User: The target is a DUF503 domain-containing protein from Planctomycetota, with this sequence: MVLAILQFELLIPGAESLKDKRRVVNSLKDRLHREHQVSVAEVGLLDTPHAARMALALVTNDGRRAGQTLDRITTRLRALNEAELGDCSREILHDPKGEDSAPGPDGPDRSLDSEMLRRALDESEDAA

The starting design is a 64-residue minibinder: SDKEAAKRLFRMAWPKFMGPDGQGEKQRMLDQLENSDENPFTLLAELAVPLLAEAEEVRKRKAQ

The predicted pose of the binder on its target:
């Protein structure tokens, strides 16, 4: 399972009041929820009429689909007419037991072997 | 189980946004994931947004 998070800022230059902003933000939230089945809310800049900090999250069993959904959302956000997309950041978190991971004999001792291999590869690349 | 997977993902998400802060609220949300009859992944997505709102409040207090 995968938890995908997108945090972004909206600039709403036509909003002269919090009521104007709320109309734009609520319309966007409803559309995102309907089209992509995401949890979404305004999380910051609550008292600022011309800007909003937004967050959304979704859970899926497919990390590729998670990235594609966030890409589609970002494209939608860049195409808004009543708002402009500002700063945007994403996080995609994978359940270590929900993929190909098994908690069996590969416990903590596996991490030592993996670290040793990575160090050997890093040294080879640096020597080049 | 699905509840354990949702809790693992929530535990991974919390420190990224909250660091060591908000441990009381973290535990309340973990208790919701454990005790709710709602789909655990639906609930996880719903709780991730209040987590991010808590993180914004912490950022605001530290900026003052």
């Amino acid at each position: 399972m995968v938890l995908a998070i997108l945090q972004f800022e909206l600039l709403i230059p036509g909003a002269e009041s919090l009521k104007d902003k709320r109309r734009v933000v609520n319309s966007l939230k409803d559309r995102l929820h309907r089209e992509h089945q995401v949890s979404v809310a305004e999380v910051g800049l609550l008292d600022t009429p011309h800007a909003a900090r937004m967050a959304l999250a979704l859970v899926t069993n497919d990390g590729r689909r998670a990235g594609q959904t966030l890409d589609r959302i970002t494209t939608r956000l860049r195409a808004l007419n009543e708002a402009e997309l500002g700063d945007c950041s994403r996080e995609i978190l994978h359940d270590p037991k929900g993929e190909d991971s098994a908690p069996g004999p590969d416990g903590p001792d596996r991490s030592l072997d993996s670290e040793m291999l990575r160090r050997a590869l890093d040294e080879s690349e640096d020597a080049a | 189980s699905d509840k354990e997977a949702a809790k693992r993902l929530f535990r991974m998400a919390w420190p990224k946004f909250m660091g060591p802060d908000g441990q009381g609220e973290k535990q309340r949300m973990l208790d919701q994931l454990e005790n709710s009859d709602e789909n655990p992944f639906t609930l996880l997505a719903e709780l991730a947004v209040p987590l991010l709102a808590e993180a914004e409040e912490v950022r605001k207090r530290k900026a003052q």

Where does it sit on the target?

Model: All structures and outcomes here are computed rather than measured, so real binding may differ. The binder's first helix lies against target M1, I5, E91 and the stretch from L93 to K97. Its third helix crosses the target's strands, covering hydrophobic residues such as L3, L56, L58 and V59 and making backbone hydrogen bonds to S39. Binder R8, K16 and E56 form salt bridges with target D95, E91 and R53, respectively.

User: With that design as the baseline, what does L9R do in the first step?

Model: Predicted binding is much weaker. Binder L9, in the first helix, rests against target M1, L93, H94 and D95, whereas the arginine variant cannot be placed reliably. A long, charged side chain probably fits poorly in this partly hydrophobic spot.

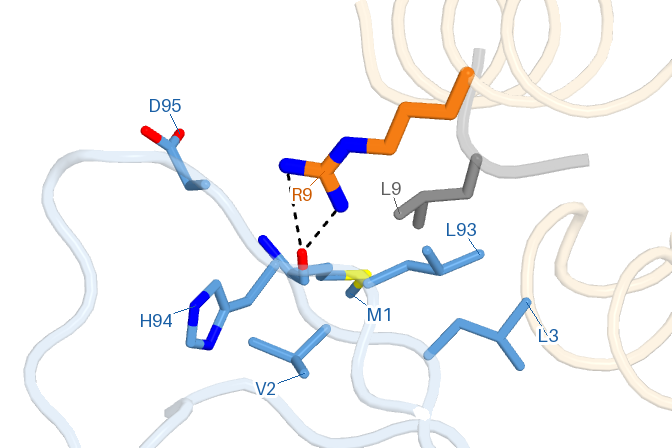
L9R, with the old side chain in gray, the new one in orange, and target M1, V2, L3, L93, H94 and D95 in blue. The close-ups each come from a single predicted structure, whose polar contacts are dashed; the discussion ignores those that don't recur across predictions.

User: What about A5V, a turn earlier?

Model: It is predicted to be tolerated, without a gain. Alanine only grazes target D95, while valine reaches both M1 and D95. There seems to be room for the extra bulk but little reward, so the baseline stays.

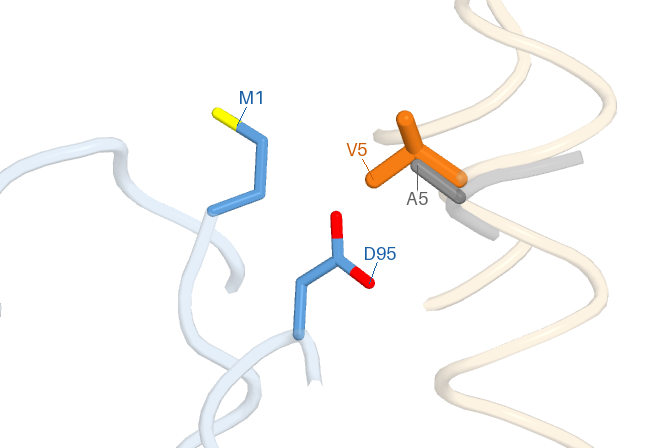
A5V beside target M1 and D95.

User: And F17Y?

Model: Computed binding hardly moves. This first-helix ring keeps its contact with target I5 but loses the one with E91. Both aromatic side chains can cover I5, which may be what matters more.

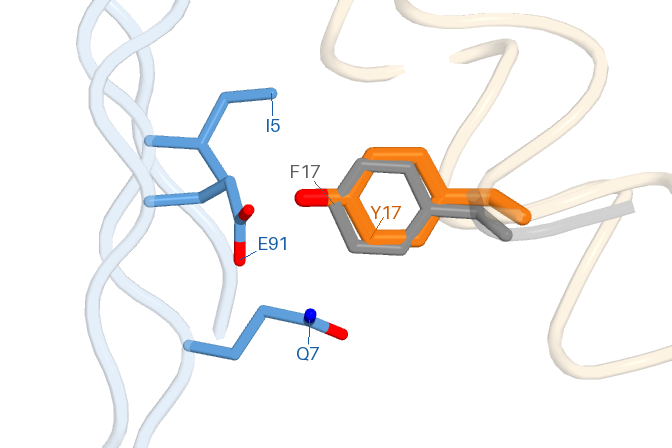
F17Y with target I5, Q7 and E91.

User: How does A13L fare?

Model: The variant is predicted to bind more weakly. Binder A13, in the first helix, just brushes target L3 and L93. Leucine packs against both, but binder L44 loses target L3 and binder L52 loses target Q7. Filling this space may push the third helix out of its fit.

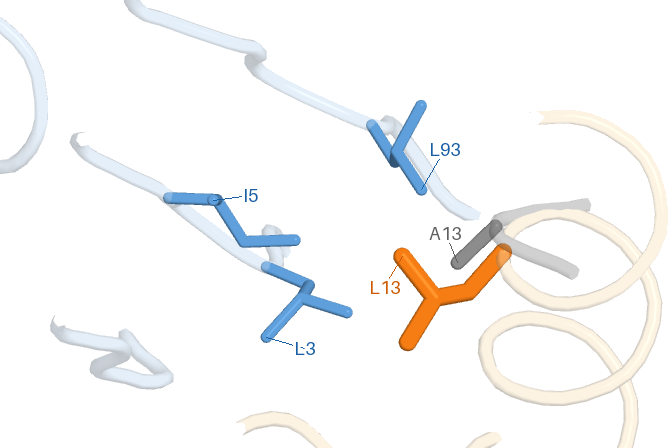
A13L near target L3, I5 and L93.

User: What happens with K16A+E56D?

Model: Computed binding goes down sharply. Alanine gives up the lysine's salt bridge to target E91 and its packing against L93. In the third helix, the shorter aspartate still touches target V43 but loses G44 and the salt bridge to R53. Keeping a charge need not keep its pairing, though either change could be behind the drop.

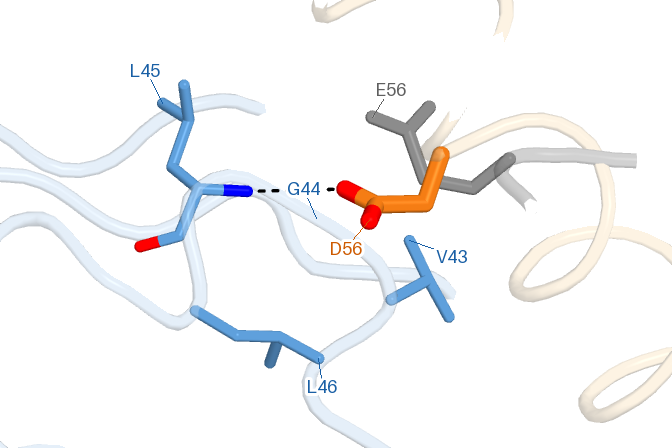
E56D with target V43, G44, L45 and L46, the old binder overlaid on the new pose.

User: And F17L+V49I?

Model: This pair is far inferior by the score. Leucine retains target I5 but not E91. Isoleucine, in the third helix, trades target V40 for A55, and the backbone hydrogen bonds from binder A45 and E46 to target S39 disappear. The added bulk may shift the helix on the strand, but its effect cannot be separated from losing the ring.

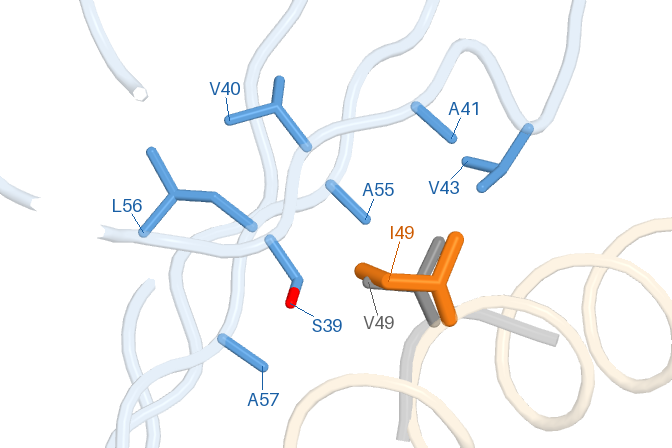
V49I among target S39, V40, A41, V43, A55, L56 and A57.

User: What does R8H do?

Model: It is predicted to be damaging. Arginine pairs with target D95 and lies against K97, despite their like charges, while histidine touches only target P96. Losing the salt bridge apparently outweighs any relief from repulsion.

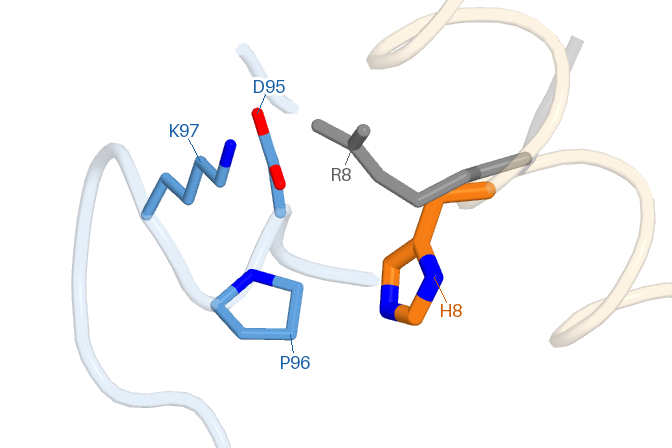
R8H alongside target D95, P96 and K97.

User: How about F41Y, in the third helix?

Model: Predicted binding is about the same. Either ring lies against target M1 and V59, and the added hydroxyl finds no partner on the target. The starting design remains the baseline.

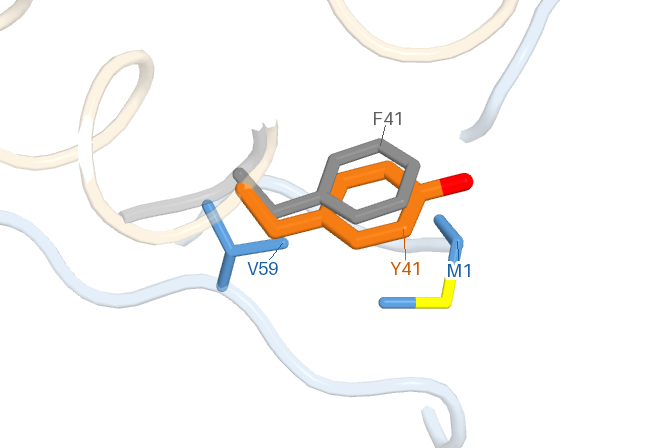
F41Y next to target M1 and V59.

User: What comes of A13G+L44M?

Model: The pair is predicted to be highly damaging. Binder A13 originally sits at the edge of target L3 and L93, and binder L44 covers target L3 and V59. The variant has no dependable placement. Glycine may destabilize the first helix, or methionine may fit less snugly than leucine in the third.

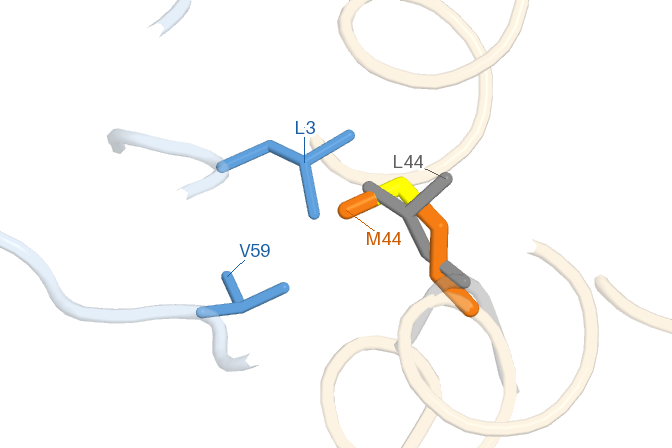
L44M with target L3 and V59.

User: And A5S+A45S?

Model: Computed binding stays roughly level. Binder S5 gains a hydrogen bond to target D95. Binder S45 adds one to target S39 while keeping alanine's backbone bond there and its contact with target L58. The new bonds may only repay the cost of taking hydroxyls out of water, and neither change is kept.

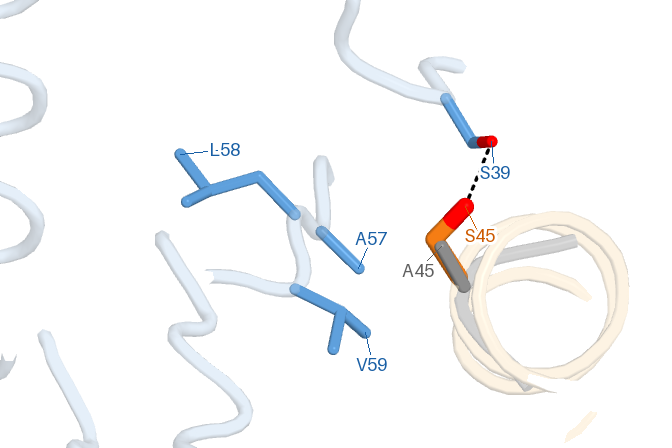
A45S near target S39, A57, L58 and V59.

User: What is the result of L9H+E46K?

Model: This variant is predicted to bind far more weakly. In the baseline, binder L9 nestles by target M1 and L93, and the backbone of binder E46 bonds to target S39. No trustworthy arrangement emerges after the changes. Given L9R, losing leucine is a plausible cause, although the charge reversal may contribute.

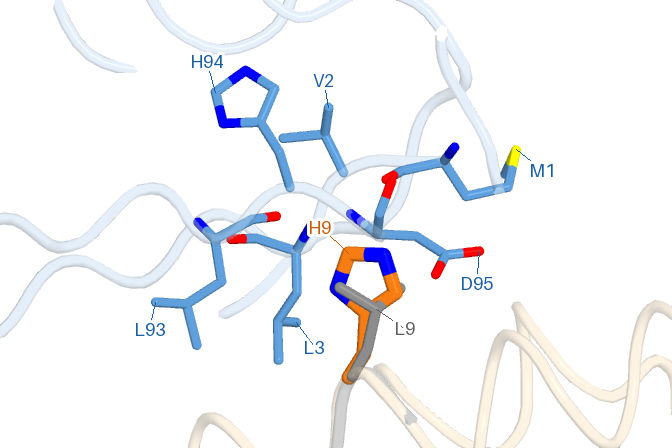
L9H with target M1, V2, L3, L93, H94 and D95, the variant overlaid on the earlier design's pose.

User: What about M12F?

Model: Computed binding goes down a long way. Methionine, in the first helix, touches target L93, H94 and P96, and phenylalanine loses H94. Binder L9 also loses target L93 and H94, and binder L44 loses target L3. The rigid ring seems to disturb the packing around it.

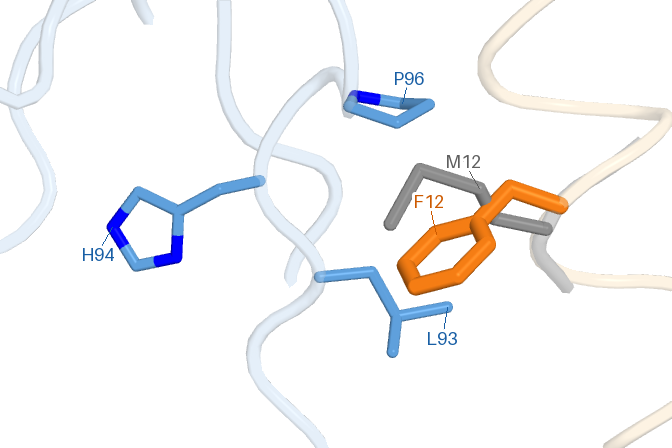
M12F beside target L93, H94 and P96.

User: And F41K?

Model: Predicted binding is stronger, and this becomes the baseline. Lysine keeps the ring's contacts with target M1 and V59, presumably through its hydrocarbon stem. Elsewhere, binder D2 and A5 now meet target M1, and binder L9 reaches target V2. A slimmer, flexible side chain may let the first helix settle against the start of the target chain.

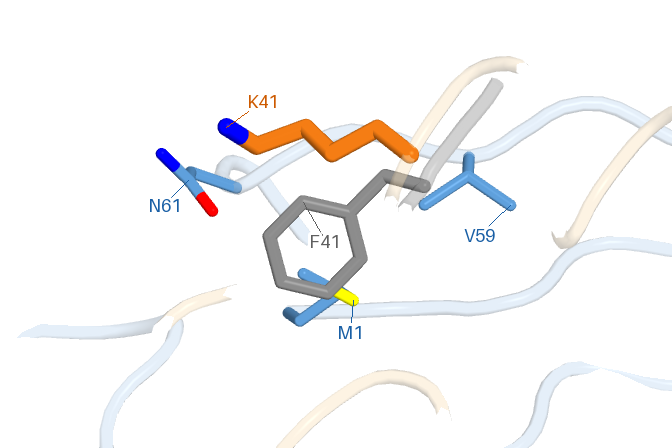
F41K with target M1, V59 and N61.

User: From that baseline, what does L44F+E56R do?

Model: It is far inferior by the score. Binder L44 contacts target V59, while binder E56 touches target V43 and pairs with R53. The variant's position is too uncertain to show new contacts. Arginine would probably repel target R53, and phenylalanine may crowd the interface, but this step does not distinguish them.

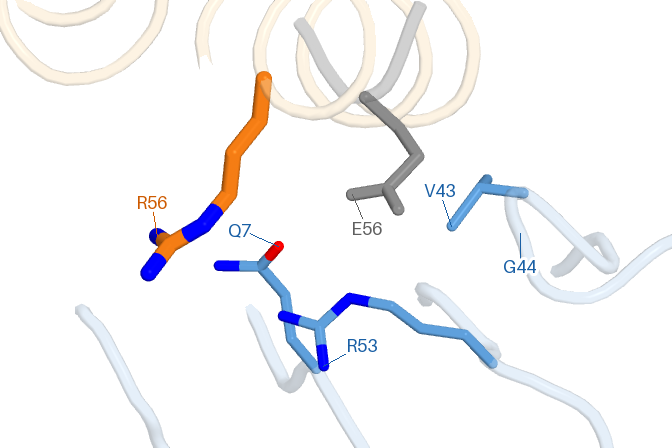
E56R with target Q7, V43, G44 and R53, the variant overlaid on the earlier design's pose.

User: How does K41Q compare?

Model: Predicted binding is essentially unchanged, so lysine stays. Glutamine keeps target M1 and V59 and adds a hydrogen bond to N61, while binder R8 comes close to the like charge of target K97. A positive charge therefore seems unnecessary at binder position 41.

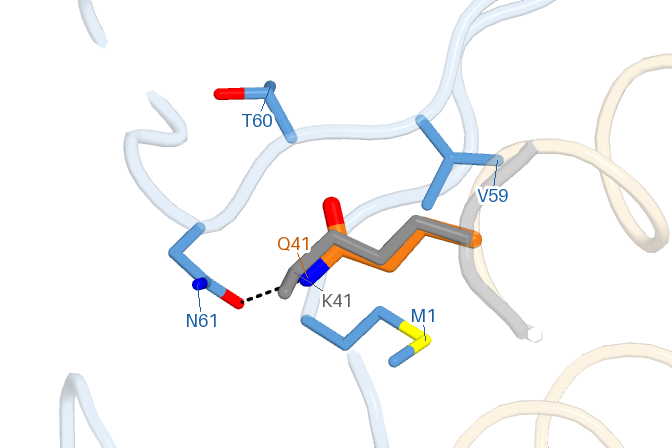
K41Q near target M1, V59, T60 and N61.

User: What about M12R+L51M?

Model: The pair is predicted to be advantageous, and both changes join the baseline. Where methionine lies against target L93 and P96, binder R12 keeps P96, hydrogen bonds to the backbone of target H94 and forms a salt bridge with E99. Binder R8 again approaches target K97. Binder position 51, in the third helix, has no lasting target contact before or after. Arginine is thus the likelier contributor, but neither change is tested alone.

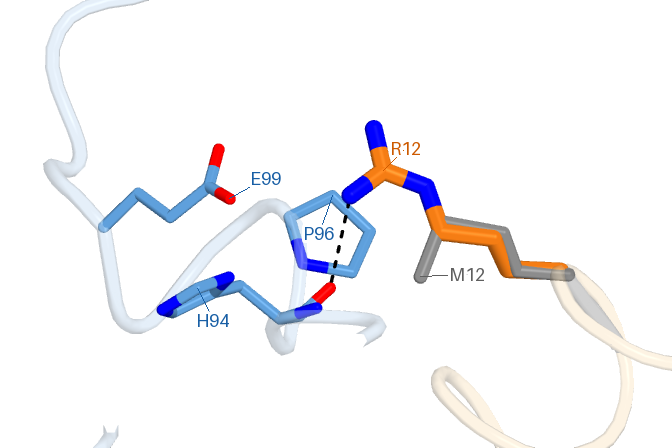
M12R with target H94, P96 and E99, the old binder overlaid on the new pose.

User: Which design is best overall?

Model: The one carrying F41K+M12R+L51M, which has a confidently modelled interface and is predicted to bind much more tightly than the start: SDKEAAKRLFRRAWPKFMGPDGQGEKQRMLDQLENSDENPKTLLAELAVPMLAEAEEVRKRKAQ

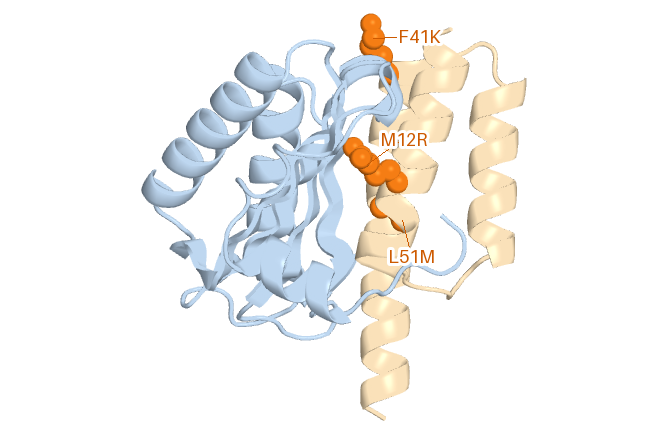
The final complex, with the target pale blue, the binder pale orange and the side chains that differ from the start as orange spheres.

User: What does this target want from a binder?

Model: The predictions favor a closely fitted hydrophobic center. Binder L9 lies against target M1, V2, L3 and L93, an aromatic ring at 17 covers target I5, and binder L44, V49 and L52 pack across the strands. Small side chains suit binder positions 13 and 45, with the third helix close enough to hydrogen bond to target S39.

Around that center, they favor long polar side chains: binder R8 for target D95, binder E56 for target R53, and probably binder R12 for target H94 and E99. At binder position 41, lysine or glutamine is preferred to an aromatic ring.

The clearest things to avoid in the binder are arginine at 9, histidine at 8, phenylalanine at 12 and leucine at 13. Shortening or reversing the charge of E56 and replacing L44 or V49 also look risky, though that evidence comes only from paired changes.